The target is an alpha/beta hydrolase family protein from Nocardia.

Target sequence: MLPQSRVGNLLDPQLVHLGGYSAGGHLAAWICGRRGAASVKTATEIRIRSVTLMAAVLDLEFAVTNGRDGFVRKLLGGSPSEVPDRYDFASPIAHLPTGLRVTAVHGDTDRVVALEHSRRYISAATRAGNAAELRVLPGTGHAEFTDATSPAWAIARTAILDHVES

Starting minibinder: RRRFFLFIFPMRDEDRSRREVREEIEEALSSILGDPELRKDLRRYLELFEEAEEEMEKNGEEDEEAFIFFSDKPVIVLVED

Folding the sequences together gives this model.
Amino acid sequence: MLPQSRVGNLLDPQLVHLGGYSAGGHLAAWICGRRGAASVKTATEIRIRSVTLMAAVLDLEFAVTNGRDGFVRKLLGGSPSEVPDRYDFASPIAHLPTGLRVTAVHGDTDRVVALEHSRRYISAATRAGNAAELRVLPGTGHAEFTDATSPAWAIARTAILDHVES
Amino acid sequence: RRRFFLFIFPMRDEDRSRREVREEIEEALSSILGDPELRKDLRRYLELFEEAEEEMEKNGEEDEEAFIFFSDKPVIVLVED
């Protein structure tokens, strides 16, 4: 239930945990690459401790090369060879965080965002120095994460809570 | 005992324009993370998606991938006090 937001009560965000589903996961991962645990000196402390990525869009170049990509090509105004700076800017896998806890949760029958997005991202995030894991959900598609009663949401929620409680 | 503040930001809101929702997201995330360079990059990021949506609507392009990508997809922020 989301009857209200408490934006005005944030006074000292020393420890932040992000999460996102699908395009929201794209934004969450994109932020982590710019403000992960190895933050810039403009902030006094590291601000983001973890991210949970639910069926997230993470690798725009992969999206283009794997055949369901007319939208991505239009979004960025060309192919990766034509506008490499736009793919670099918008693709989370191009700017990995370091020192974060990263959990991706993804269904293996997802026909909207391929599971390979999460496989590629988690592999790269591990190599970049994050505590990264992938939870593959058998027989699970894309929309199950929007159902608060689903096993997919339950597993994602548990990952979020594990991040906060550690 | 630790306290956490939960913020859930939809990427869209039927009762407000896309620009209004995106500006709220930009302002809230920039404020929470306290980084003016992130604010600038985040604005560029959000404007890119707004421009793409407008172009697709102008051209009459509606497909399932575009709909799902731009629909209400939450960003969850938990802040430990």
């Amino acid at each position: 239930m989301l009857p209200q937001s408490r934006v005005g009560n944030l006074l000292d965000p020393q420890l932040v945990h992000l999460g996102g589903y699908s395009a929201g996961g794209h934004l969450a991962a994109w932020i982590c690459g710019r403000r992960g645990a190895a933050s810039v000196k403009t902030a006094t402390e590291i601000r983001i401790r973890s991210v949970t990525l639910m069926a997230a869009v993470l690798d725009l170049e992969f999206a283009v090369t794997n055949g369901r990509d007319g939208f991505v090509r239009k979004l960025l105004g060309g192919s990766p060879s034509e506008v490499p700076d736009r793919y670099d800017f918008a693709s989370p896998i191009a700017h990995l965080p370091t020192g974060l806890r990263v959990t991706a949760v993804h269904g293996d029958t997802d026909r909207v965002v391929a599971l390979e997005h999460s496989r590629r991202y988690i592999s790269a995030a591990t190599r970049a120095g994050n505590a990264a894991e992938l939870r593959v959900l058998p027989g699970t598609g894309h929309a199950e994460f929007t159902d608060a009663t689903s096993p997919a949401w339950a597993i994602a929620r548990t990952a979020i809570l594990d991040h906060v409680e550690s | 005992r630790r306290r956490f503040f939960l913020f859930i930001f939809p990427m869209r809101d039927e009762d407000r324009s896309r620009r209004e929702v995106r500006e709220e997201i930009e302002e809230a995330l920039s404020s929470i993370l306290g980084d003016p360079e992130l604010r600038k990059d985040l604005r560029r990021y959000l404007e890119l998606f707004e421009e793409a949506e407008e172009e697709m609507e102008k051209n009459g392009e509606e497909d399932e991938e575009a709909f799902i990508f731009f629909s209400d997809k939450p960003v969850i922020v938990l802040v430990e006090d």

Every structure and outcome below is a computed prediction, with nothing measured in an assay.

## Candidate 1: L29Y + L42I

Binding-wise, the L29Y + L42I variant is predicted to be badly impaired. In the starting binder, L29 on helix 1 lightly brushes target L27 and I31, and L42 on helix 2 rests against target W30. The variant cannot be placed reliably on the target. Tyrosine may be too bulky, or the branching of isoleucine may fit poorly, but the two effects cannot be separated. The starting design remains the incumbent, the best so far.

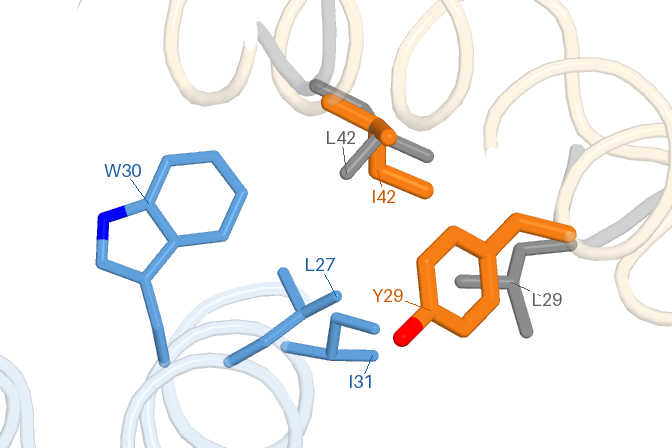
L29Y + L42I near target L27, W30 and I31, with old side chains in gray, new ones in orange and target residues in blue. The close-ups each come from a single predicted structure, whose polar contacts are dashed; a bond that most other predictions lack is treated as absent in the text.

## Candidate 2: E80L

With E80L in place, the target is expected to be engaged less well than by the incumbent. Binder E80, on strand 2, lies against target L15 and shares a backbone hydrogen bond with it. Leucine could make the same backbone bond, so the polar side chain may matter, though the variant has no dependable pose to show how. E80 stays.

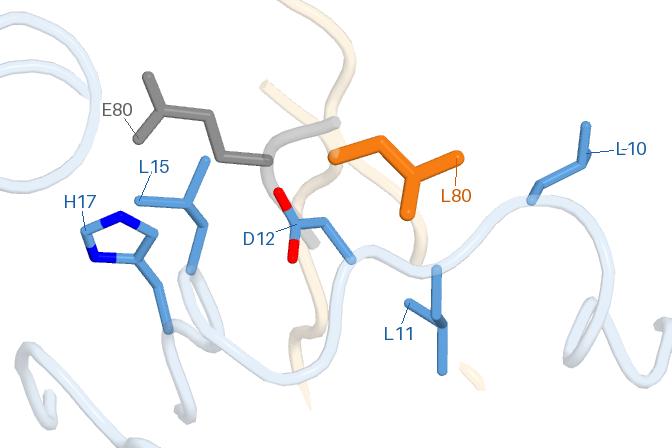
E80L beside target L10, L11, D12, L15 and H17.

## Candidate 3: P74G

After P74G, the binder shows a predicted gain in affinity over the incumbent. This loop proline sits against target Y21 and shares a backbone hydrogen bond with it, whereas glycine only grazes target G20, Y21 and G24. Elsewhere some contacts go and others appear, including binder D41 with target F89. The local contacts do not explain the gain; perhaps glycine lets the loop relax ahead of strand 2. P74G is carried forward.

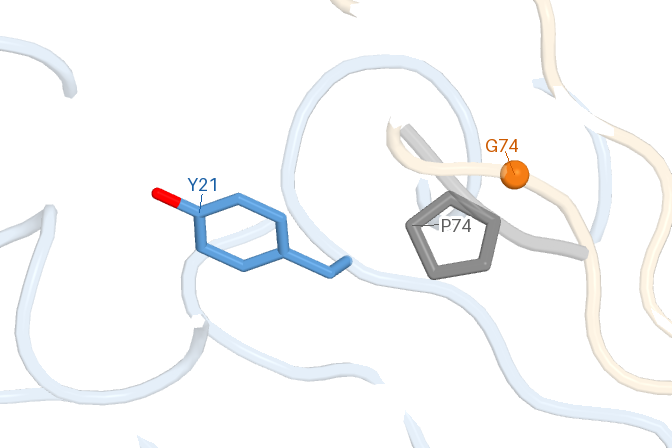
P74G next to target Y21.

## Candidate 4: L48Y + L78H

With L48Y + L78H, the design likely ranks far below the incumbent as a binder. Binder L48 on helix 2 touches target L76, while binder L78 on strand 2 pairs with the backbone of target H17. Both leucines become polar rings, which may be costly to bury, but without a trustworthy pose neither can be singled out. Both substitutions are dropped.

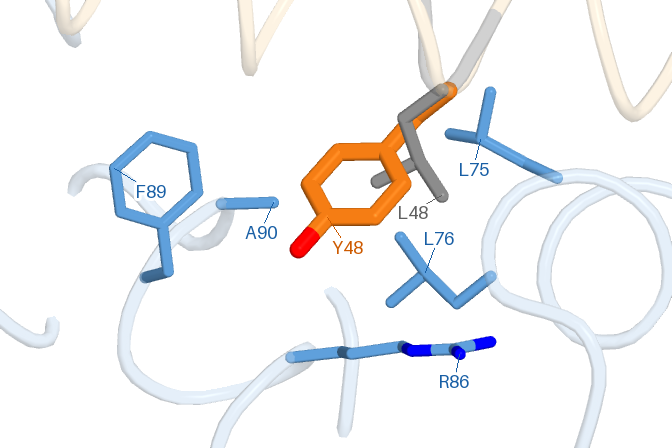
L48Y among target L75, L76, R86, F89 and A90.

## Candidate 5: R2A + E61V

Under R2A + E61V, predicted affinity moves sharply downward. Both positions are in binder loops: R2 hardly reaches target V164, but E61 forms a salt bridge with target K74. Valine cannot supply that charge, which is a plausible cause, although the variant's placement is uncertain and R2A may contribute. The incumbent stands.

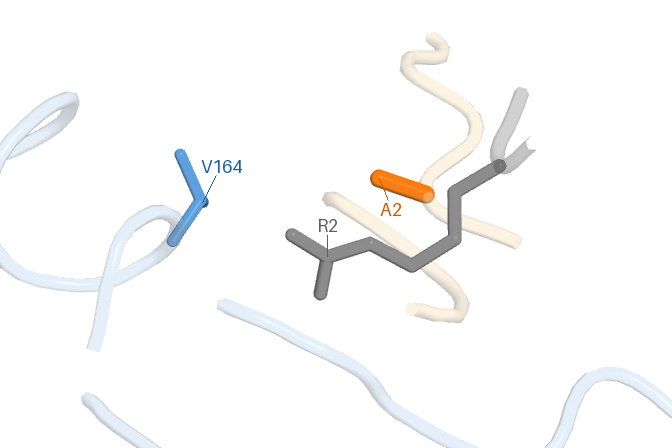
R2A near target V164, with the variant laid onto the earlier design's pose.

## Candidate 6: L6W + E65W

In modelled binding, the L6W + E65W variant is severely impaired. On binder helix 3, E65 only skims target R68 and F71, while W65 settles against those two plus V57, V72 and V113, and hydrogen bonds to the V112 backbone. On binder strand 1, L6 has no steady contact and W6 just reaches target Q4.

The pose also shifts, and binder M11 leaves target L27. The tryptophans may buy local contact at the expense of overall fit. Neither is kept.

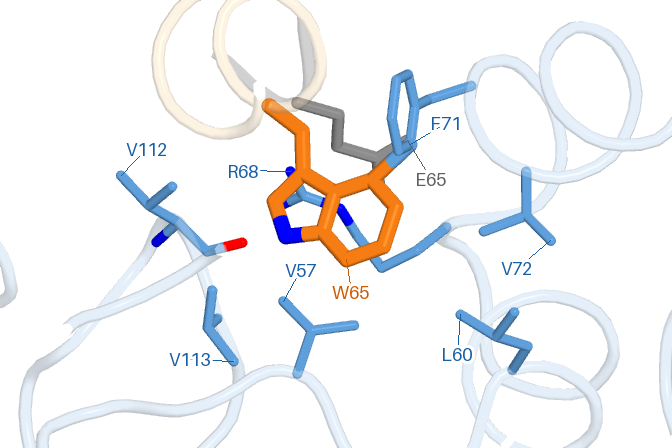
E65W with target V57, R68, F71, V72, V112 and V113.

## Candidate 7: I32L + F49Y + D72N

With I32L + F49Y + D72N in place, the target is predicted to be engaged far better than by the incumbent. On binder helix 3, D72 has no stable partner, but N72 lies against target Y21 and forms backbone hydrogen bonds with target A23 and G24. Removing the charge may let this segment come closer.

On helix 2, binder Y49 keeps the phenylalanine's contacts with target H26 and L75, reaches A23 and adds a hydrogen bond to H26. Binder position 32 stays peripheral. No substitution is tested alone, and all three enter the incumbent.

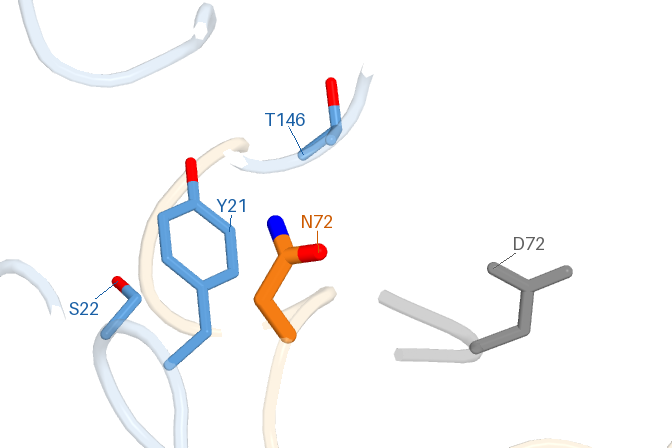
D72N near target Y21, S22 and T146, with the old binder laid onto the new pose.

## Candidate 8: L48F + K73L

After L48F + K73L, the binder is expected to gain affinity over the incumbent. Binder L48 at this point touches target F89, while F48 spans target L75, L76, R86 and F89. In the binder loop, L73 keeps the lysine's contact with target A23 and adds L27. Both seem to cover mostly nonpolar surface more fully, and both are kept. Since phenylalanine fits at 48, ring bulk alone is unlikely to explain candidate 4.

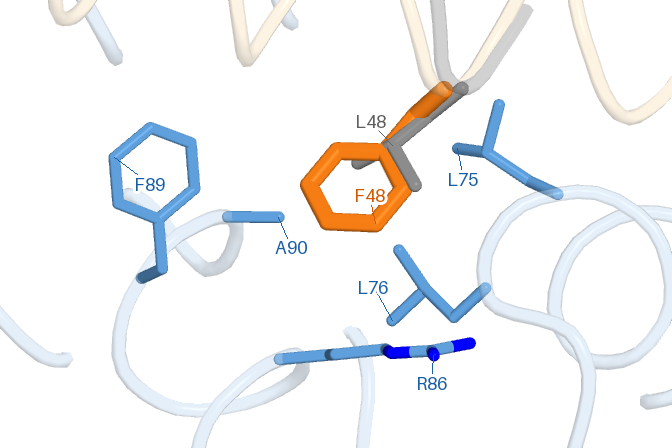
L48F among target L75, L76, R86, F89 and A90.

## Candidate 9: R12Q + L78N

With R12Q + L78N, the design likely ranks alongside the incumbent as a binder. Binder loop residue 12 gives up only a glancing contact with target T146. Binder N78 loses the leucine's contact with target I160, but still touches V164 and pairs with the H17 backbone. That pairing may matter more than a hydrophobic side chain here. The incumbent is retained.

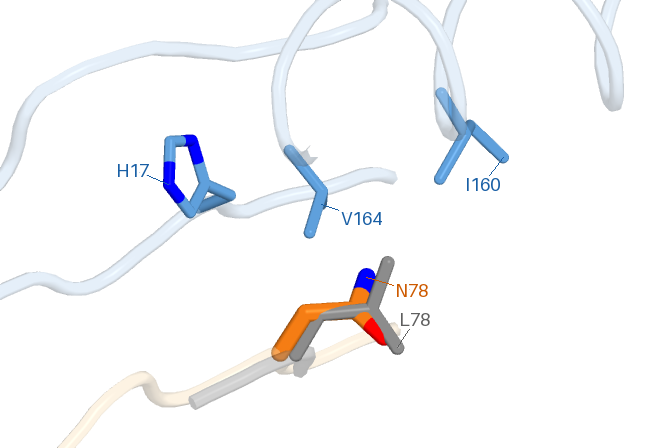
L78N beside target H17, I160 and V164.

## Candidate 10: F48L + N72D + G74K

Under F48L + N72D + G74K, computed affinity moves downward. Back as leucine, binder residue 48 loses target L76 and R86. Binder D72 loses the backbone hydrogen bond to target G24 and scarcely meets Y21, and binder K74 lacks even the glycine's faint contacts. The pose shifts too. This fits a useful role for F48 and N72, but the lysine could share the blame. None of the three is adopted.

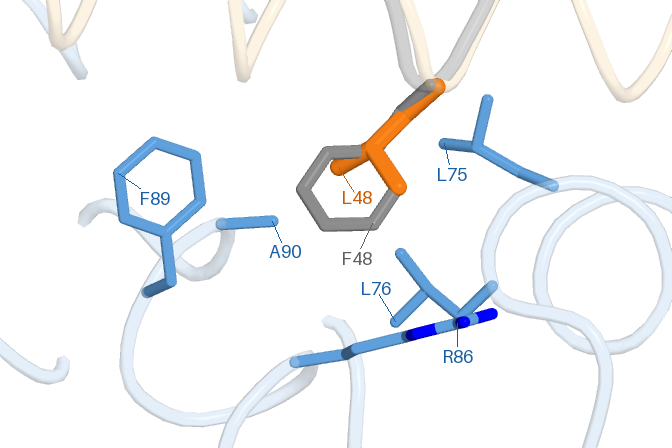
F48L among target L75, L76, R86, F89 and A90.

## Candidate 11: R3L + L33F

Binding-wise, the R3L + L33F variant is predicted to be improved. On binder helix 1, L33 only brushes target I31 and I46, whereas F33 nestles against target V16, R35, I46 and I48. Binder position 3 touches target V164 with either side chain. The ring filling a largely hydrophobic patch looks like the better explanation, and both substitutions go forward.

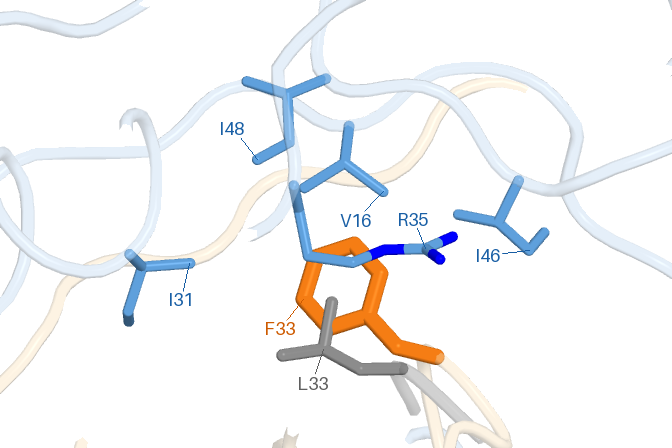
L33F with target V16, I31, R35, I46 and I48.

## Candidate 12: I76L + V77I

With I76L + V77I in place, the target is expected to be engaged about as well as by the incumbent. On strand 2, binder L76 preserves the backbone bond to target G19 and adds contact with I160, while binder I77 meets target L18 just as valine does. The strand appears to tolerate these conservative swaps, which are not kept.

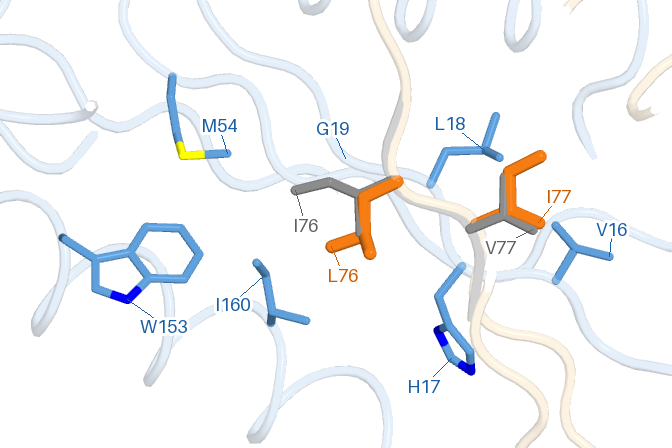
I76L + V77I along target V16, H17, L18 and G19, with I160 nearby.

## Candidate 13: F7N + M11Y

After F7N + M11Y, predicted affinity is roughly at parity with the incumbent. Binder F7 on strand 1 grazes target P3 and Q4, and binder loop residue M11 touches target M1. Neither replacement holds a lasting contact, suggesting that these links to the target's N-terminus contribute little. The incumbent stays.

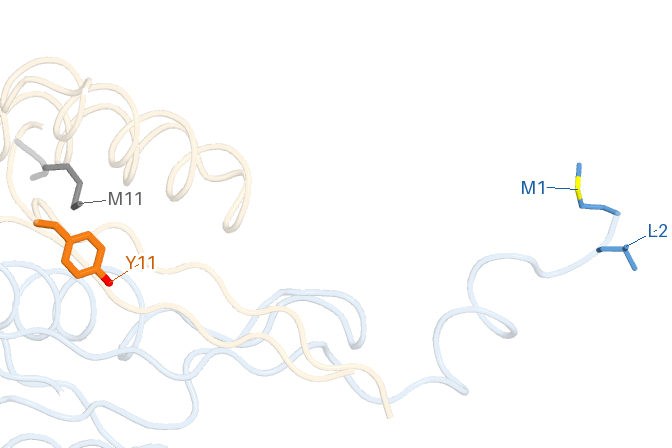
M11Y near target M1 and L2.

## Candidate 14: L3R + V79I

With L3R + V79I, the design likely ranks level with the incumbent as a binder. Binder R3 gives up the contact with target V164, and binder residue 79 on strand 2 trades target L10 and P13 for Q14. Undoing R3L at no evident cost supports F33 as the source of the gain in candidate 11, unless V79I masks a loss. Neither substitution is taken up.

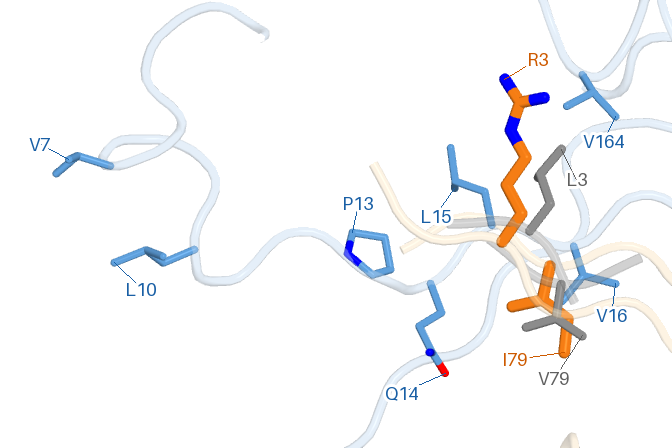
L3R + V79I with target L10, P13, Q14 and V164.

## Candidate 15: Y49Q + F70M

Under Y49Q + F70M, predicted affinity falls steeply. Binder Q49 still touches target L75, but loses the tyrosine's contacts with A23 and H26, hydrogen bond included. On helix 3, binder M70 touches target L75 as phenylalanine does. Farther off, binder L32 and F33 lose target V16. Removing the ring at 49 is the more evident explanation, though F70M may add to the damage. Both are rejected.

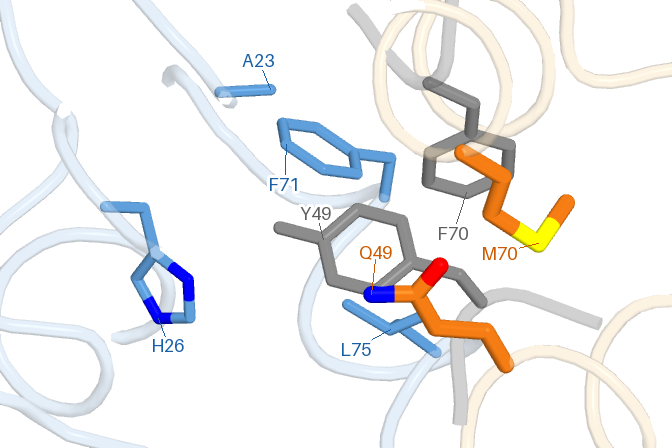
Y49Q + F70M with target A23, H26, F71 and L75.

## The final design

The best design overall is candidate 11, predicted to bind far better than the start. It carries R3L + I32L + L33F + L48F + F49Y + D72N + K73L + P74G, and its interface is modelled with confidence.

Final sequence: RRLFFLFIFPMRDEDRSRREVREEIEEALSSLFGDPELRKDLRRYLEFYEEAEEEMEKNGEEDEEAFIFFSNLGVIVLVED

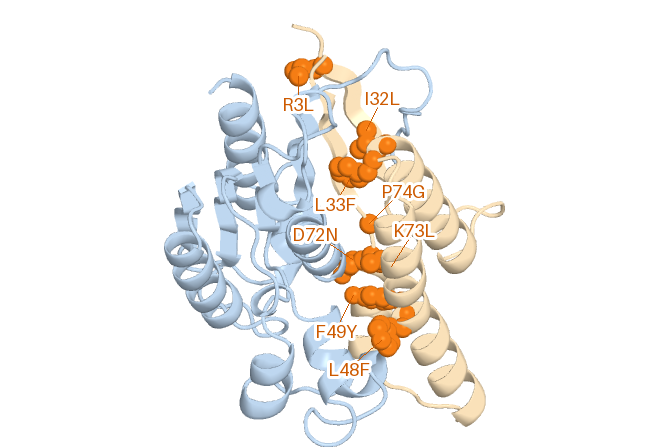
The whole final complex, with the target in pale blue, the binder in pale orange and side chains that differ from the start as orange spheres.

## What this target wants

The predictions favor aromatic side chains along binder helix 2: Y45 and Y49 hydrogen bond to target H26, and F48 covers the patch around target L75, L76 and F89. They also favor binder F33 against target V16, I46 and I48. Acidic binder residues complement the target's basic ones, with D35 facing R35, D41 facing R34, and E61 and D63 facing K74.

Ahead of strand 2, the favored binder has a neutral N72, a hydrophobic L73 and a flexible G74. The strand then pairs with target Q14 to G19 through the backbones of binder residues 76, 78 and 80. It tolerates several side-chain changes at 76 to 79, but glutamate is preferred over leucine at 80.

Most substitutions come in groups, so the warnings apply to combinations. The predictions disfavor removing the rings at binder 49 and 70, losing the charges at 2 and 61, and undoing F48 and N72 while placing lysine at 74. They also disfavor L29Y + L42I, L48Y + L78H and L6W + E65W, the last despite its extensive new contact with the target.